Interviewer: What is the target?

Designer: A predicted endonuclease containing a URI domain, from the FCB group of bacteria. The sequence may cover just one domain.

Interviewer: The target sequence is MESSYVYILTNKLHTVLYVGVTTSLSRRMKEHAAGQSAFTRRYNVHKLIYAEEYRDVRDAIAREKQIKSWSRKRKIGLIDSQNSLWKDLSDGFV

The starting binder, a nanobody, is QVQLVESGGGSAQPGGSLRLSCAVSGSKAISNNMGWFRQAPGKQRELVARINSIFKRTNYADSVKGRFTISRDNGWNTVYLQSNSLKPEDSAVYYCNVIIPPPDGPSFESYWGQGTQVTVSS

Predicted structure:
Amino acid sequence: MESSYVYILTNKLHTVLYVGVTTSLSRRMKEHAAGQSAFTRRYNVHKLIYAEEYRDVRDAIAREKQIKSWSRKRKIGLIDSQNSLWKDLSDGFV
Amino acid sequence: QVQLVESGGGSAQPGGSLRLSCAVSGSKAISNNMGWFRQAPGKQRELVARINSIFKRTNYADSVKGRFTISRDNGWNTVYLQSNSLKPEDSAVYYCNVIIPPPDGPSFESYWGQGTQVTVSS
């Protein structure tokens, strides 16, 4: 079955955090890089810095809502726990 | 809640093969960071292999490169270690490790299996 992903994007200066959910992380990252989302295009928010995987899309949606509700500091804490250098993780997709 | 069940250990002759399995249950999130560690008597636990399945990255200890392969099944709940060309120095208790996001909060939790013995005769 198809996995669901909760992900976090940022801009080059790390000043904006965007939280999203998708069933195809690689396709969604290509769409963001091509400017096919109004928000991420407007703010140049294209750098993938965090992701989680879920079997059930409902659990992924619930997690997305939960993370969106967090303060910026709490979101940064989550990112730093797994990607302290804030590397662009989309380079791992083919 | 989260349970890890290891299997596939046992005895082998030098040059032989064993396939270790670790089945993970009890989590809504799928771990994208799974690995195998080992510990021989009198030694510290050491990393053998680790896989990050979202980002398609693997990492191996130098002592096992080219001989061991880590993989994950299509169901995303079992991690494997295919251990080929076994040597007596590979004898150890092998432990499965997974890292899973917590349901609330930024701290990930690390879970370990009970261990499975691998013994390669000298």

Where do they meet?

Designer: The binder's CDR1 and CDR2 loops lie against the target strand running from Y50 to Y54, while CDR3 reaches the helices bearing target R63, Q66, L78 and Q82. Numbering is sequential along each chain, with no antibody scheme. All structures and binding changes here are computed, and none is measured in a lab.

Interviewer: What's the likely effect of P106M, in the binder's CDR3?

Designer: Likely no real change in predicted binding. Proline rests against target L78, while methionine finds no lasting partner, so that contact seems dispensable in the starting design.

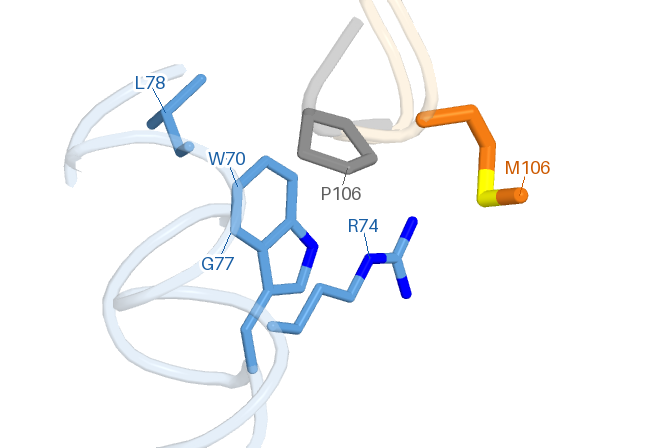
P106M near target W70, R74 and L78, with the old side chain gray, the new one orange and target residues blue. The close-ups each come from a single predicted structure, whose polar contacts are dashed; the description keeps to bonds found in a majority of the models.

Interviewer: Should I expect A29V in CDR1 with P101L in CDR3 to boost binding?

Designer: No, expect a decline. The original alanine sits against target Y54 and the proline against target E52, but this mutant has no reliable predicted placement. Both side chains grow, so crowding is possible, though neither edit can be singled out.

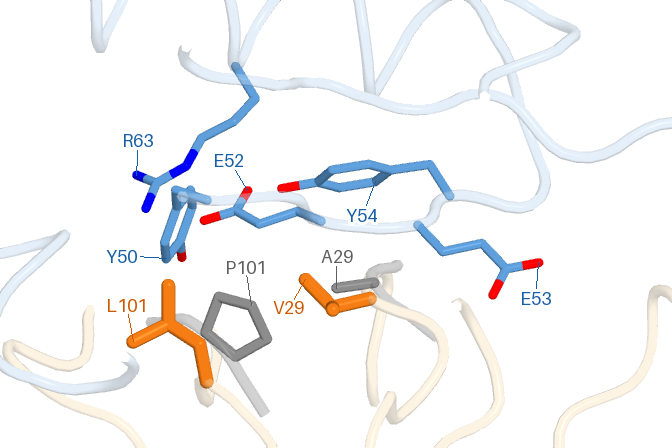
A29V and P101L with target E52, Y54 and R63.

Interviewer: Does the F108R mutant, in CDR3, hold on to the target more tightly?

Designer: Seemingly not; its predicted grip stays similar. Phenylalanine lies against target Y50, L78 and Q82. Arginine hydrogen-bonds to Y50 and touches target S81 and Q82, while binder P103 loses its backbone hydrogen bond to target R63. The changes may cancel out.

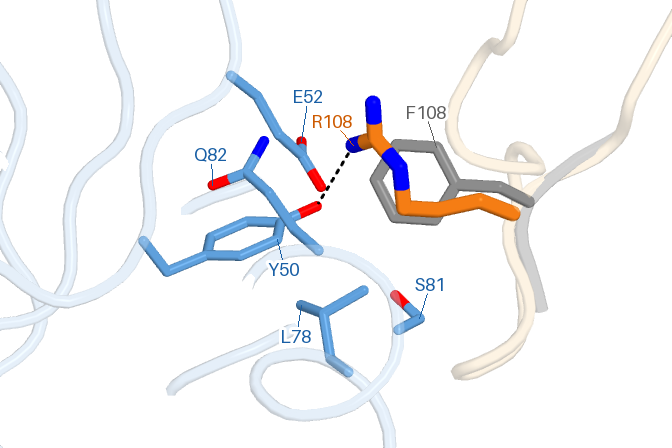
F108R among target Y50, L78, S81 and Q82.

Interviewer: How would you classify I30V, in CDR1: enhancing, neutral or detrimental?

Designer: Neutral for predicted affinity. The shorter valine loses touch with target R55 but keeps the contacts with target E53 and Y54, including a backbone-to-backbone hydrogen bond with E53. Binder N32 also gains a hydrogen bond to E53, perhaps compensating.

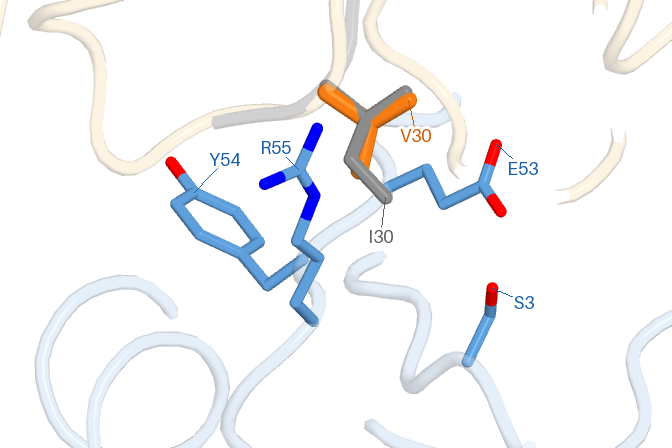
I30V beside target E53, Y54 and R55.

Interviewer: I need a binder at least as good as the current lead, still the starting design. Does F108W clear that bar?

Designer: Yes, it is predicted to match it. Tryptophan keeps phenylalanine's contacts with target Y50 and Q82 and adds a hydrogen bond to Y50, but leaves target L78. As with arginine, bonding to Y50 brings no evident net benefit.

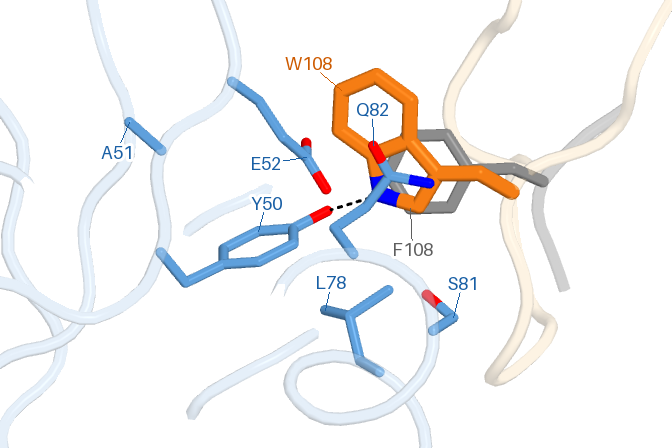
F108W with target Y50, L78 and Q82.

Interviewer: What's the likely effect of G105Y, in CDR3?

Designer: Binding is expected to stay about the same. Glycine only grazes target R63, W70 and R74, and tyrosine just brushes R74. The ring apparently finds little to settle against.

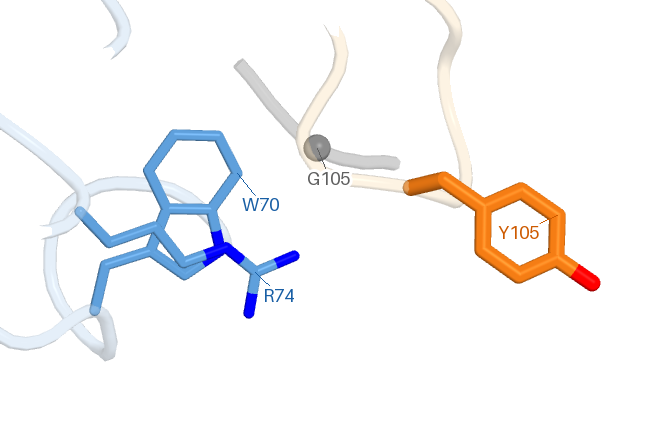
G105Y near target W70 and R74.

Interviewer: Should I expect a boost from K28L in CDR1 with F55M in CDR2?

Designer: No, expect no change in binding. Leucine keeps lysine's contact with target D59 and adds target Y54. Methionine keeps phenylalanine's contact with target L89 but drops target F93, and binder R57 comes near the similarly charged target K87. Opposing effects could be hidden in this pair.

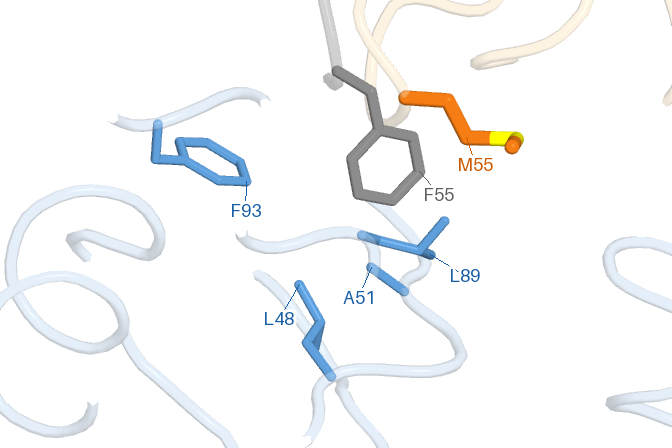
F55M near target L89 and F93.

Interviewer: Does the F108L mutant hold on more tightly?

Designer: Seemingly yes, according to the prediction, and it becomes the current lead. Leucine gives up target Y50 but stays against target L78 and Q82. Binder N32 and N33 gain hydrogen bonds to target E53 and Q82 respectively, while binder P102 and P103 lose their backbone bonds to target R63. Leucine is smaller than phenylalanine, arginine or tryptophan, which may let the binder seat differently.

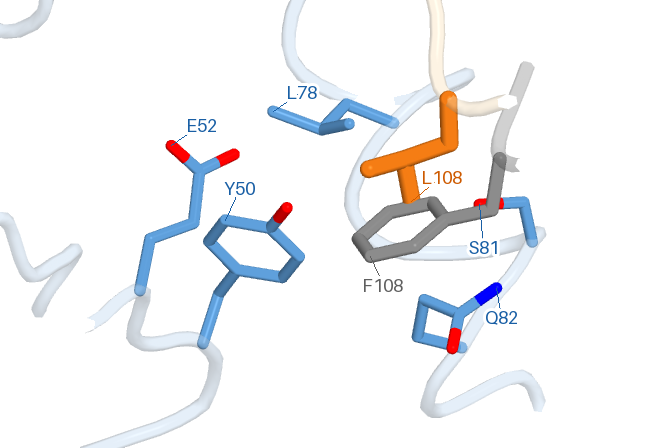
F108L with target Y50, L78 and Q82.

Interviewer: Is P101A with G105P, both in CDR3, enhancing, neutral or detrimental?

Designer: Strongly detrimental to predicted binding. In the current lead, P101 lies against target E52 and R63, and G105 skims R63. The mutant cannot be placed with confidence. Removing one proline and adding another could distort the loop, but their effects are inseparable here.

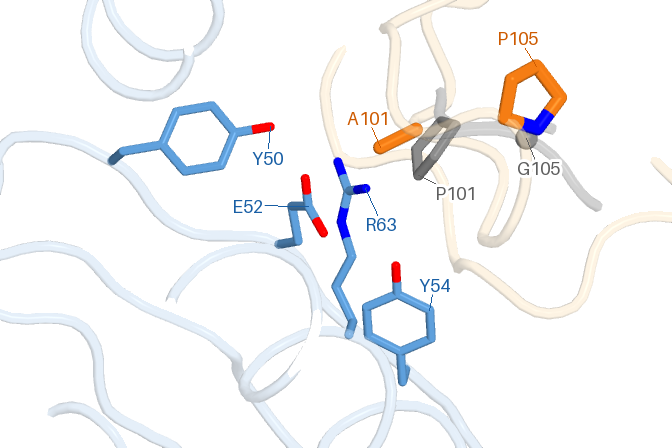
P101A and G105P with target E52, Y54 and R63.

Interviewer: Does A29Y at least equal the current lead?

Designer: No, it is predicted to fall short. Tyrosine keeps alanine's contact with target Y54 and reaches target E52. Binder K28 gains a salt bridge to target D59 but leaves Y54, and binder N32 loses its bond to target E53. The ring may nudge CDR1 out of position.

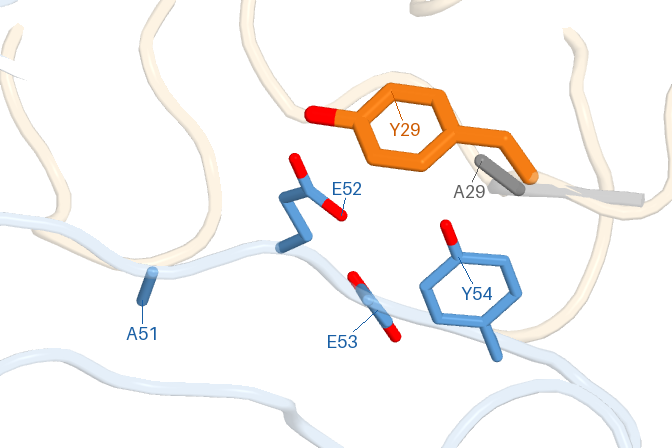
A29Y beside target E52, E53 and Y54.

Interviewer: What's the likely effect of P102V with G105L, both in CDR3?

Designer: Likely a gain in predicted binding, and both edits enter the current lead. Proline had no stable contact and glycine only skimmed target R63. Their replacements also touch lightly, valine at R63 and leucine at target R63, W70 and R74. Their neighbors do more: binder D104 gains hydrogen bonds with target Q66 and R74, and binder P106 settles on target L78. Binder N32 and N33 lose their bonds, and binder L108 leaves L78. I infer that the pair helps by reshaping the loop.

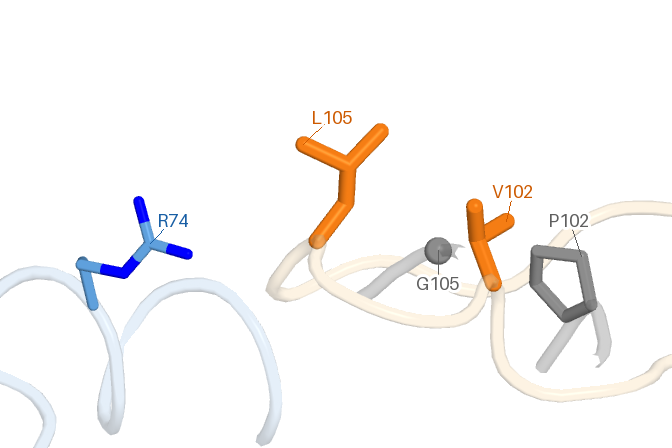
P102V and G105L near target R74, with the old binder laid onto the new pose.

Interviewer: Should I expect I30Y with P101E to boost binding?

Designer: No, expect a steep decline. Isoleucine lies along target E53, Y54 and R55, and proline against target E52, but the mutant has no dependable modelled position. Tyrosine may be too bulky, or glutamate may repel E52. Every mutant so far that replaces P101 loses a clear placement, though each carries a second edit.

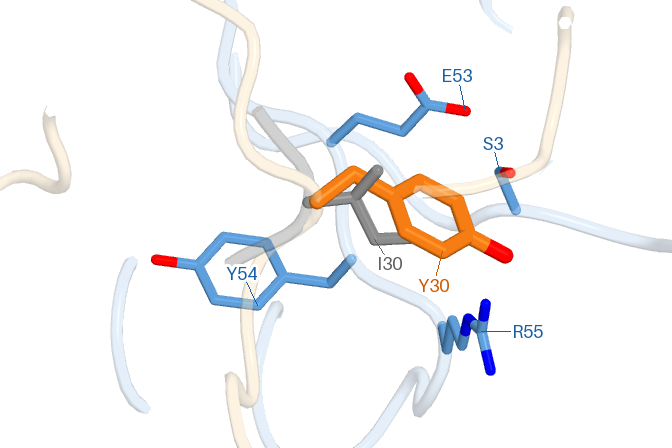
I30Y beside target E53, Y54 and R55.

Interviewer: Does the P106S mutant grip more tightly?

Designer: Seemingly not; its predicted grip loosens greatly. Serine touches target W70, R74 and L78 as proline does, but the backbone hydrogen bond with L78 disappears. Methionine is tolerated here in the starting design, so proline's rigid, nonpolar ring may matter chiefly in the reshaped loop.

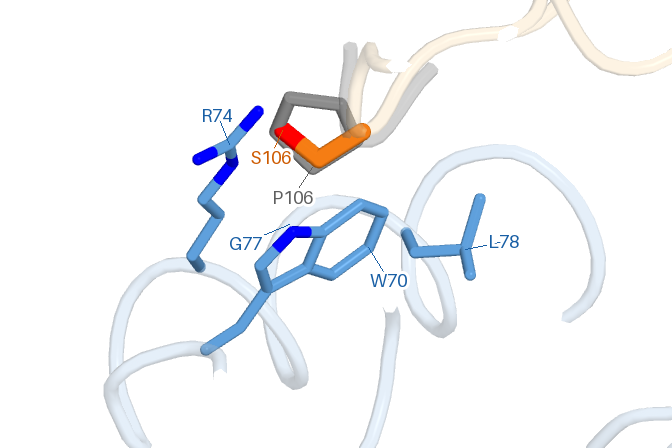
P106S among target W70, R74 and L78.

Interviewer: How would you classify I30V with F55W?

Designer: Detrimental, in the prediction. Valine preserves isoleucine's contacts. Phenylalanine reaches target L48, A51, L89 and F93, whereas tryptophan keeps only L89 and F93. The larger ring is the likelier cause, although I30V is neutral alone only in an earlier background, so that is uncertain.

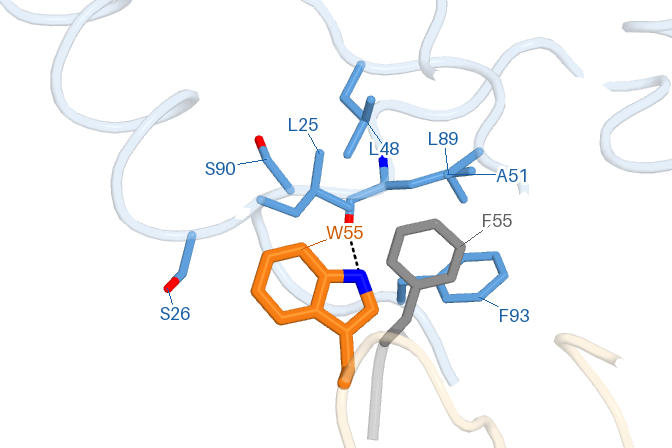
F55W with target L48, A51, L89 and F93.

Interviewer: I need to match the current lead. Does A29H clear that bar?

Designer: No, its predicted binding is weaker. Like tyrosine, histidine adds target E52 to alanine's contact with target Y54. Meanwhile, framework residue W76 on the binder loses touch with target R55. Both rings fare worse than alanine, suggesting that space here is limited.

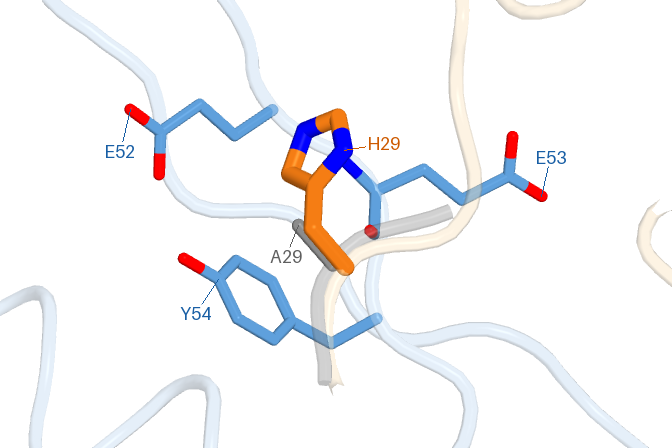
A29H beside target E52, E53 and Y54.

Interviewer: What's the likely effect of F55R?

Designer: Binding is predicted to strengthen, so the edit joins the current lead. Of phenylalanine's partners, target L48, A51, L89 and F93, arginine retains only L89. Binder I54 shifts from target E52 and E53 toward L89, and binder K56 meets F93. CDR2 may settle better this way, but the contacts don't fully explain the gain.

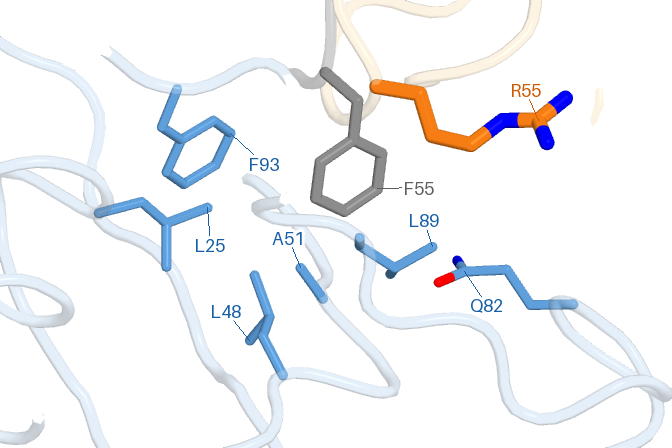
F55R with target L48, A51, L89 and F93.

Interviewer: Which design is best overall?

Designer: The one carrying F55R, P102V, G105L and F108L. It is predicted to bind far better than the start, with a confidently modelled interface.

Its sequence is QVQLVESGGGSAQPGGSLRLSCAVSGSKAISNNMGWFRQAPGKQRELVARINSIRKRTNYADSVKGRFTISRDNGWNTVYLQSNSLKPEDSAVYYCNVIIPVPDLPSLESYWGQGTQVTVSS

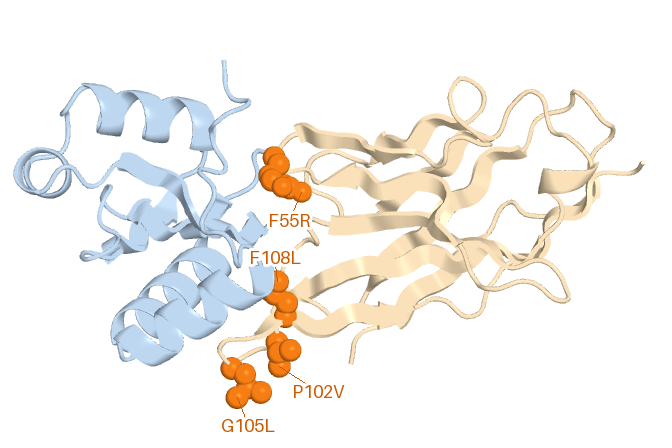
The whole final complex, with the target pale blue, the binder pale orange and side chains that differ from the start as orange spheres.

Interviewer: So what does this target want from a binder?

Designer: Along the target strand, the predictions favor a small alanine at binder position 29, against target Y54, and a branched nonpolar residue at binder 30, whose backbone bonds to target E53. Binder K28 and framework R72 supply salt bridges to target D59 and E53. In CDR2, they favor arginine at 55, with the nonpolar binder I54 against target Y5, L25, A51 and L89.

In CDR3, they favor leucine at 108 near target Q82, and valine at 102 together with leucine at 105. That loop lets binder D104 bond to target Q66 and R74 and sets binder P106 against target W70, R74 and L78.

They argue against rings at binder 29 and serine at 106, and more tentatively against replacing P101 or putting large aromatics at 30 or tryptophan at 55. Extra contacts alone are a poor guide, since the predicted gains come with shifts in how neighboring residues meet the target.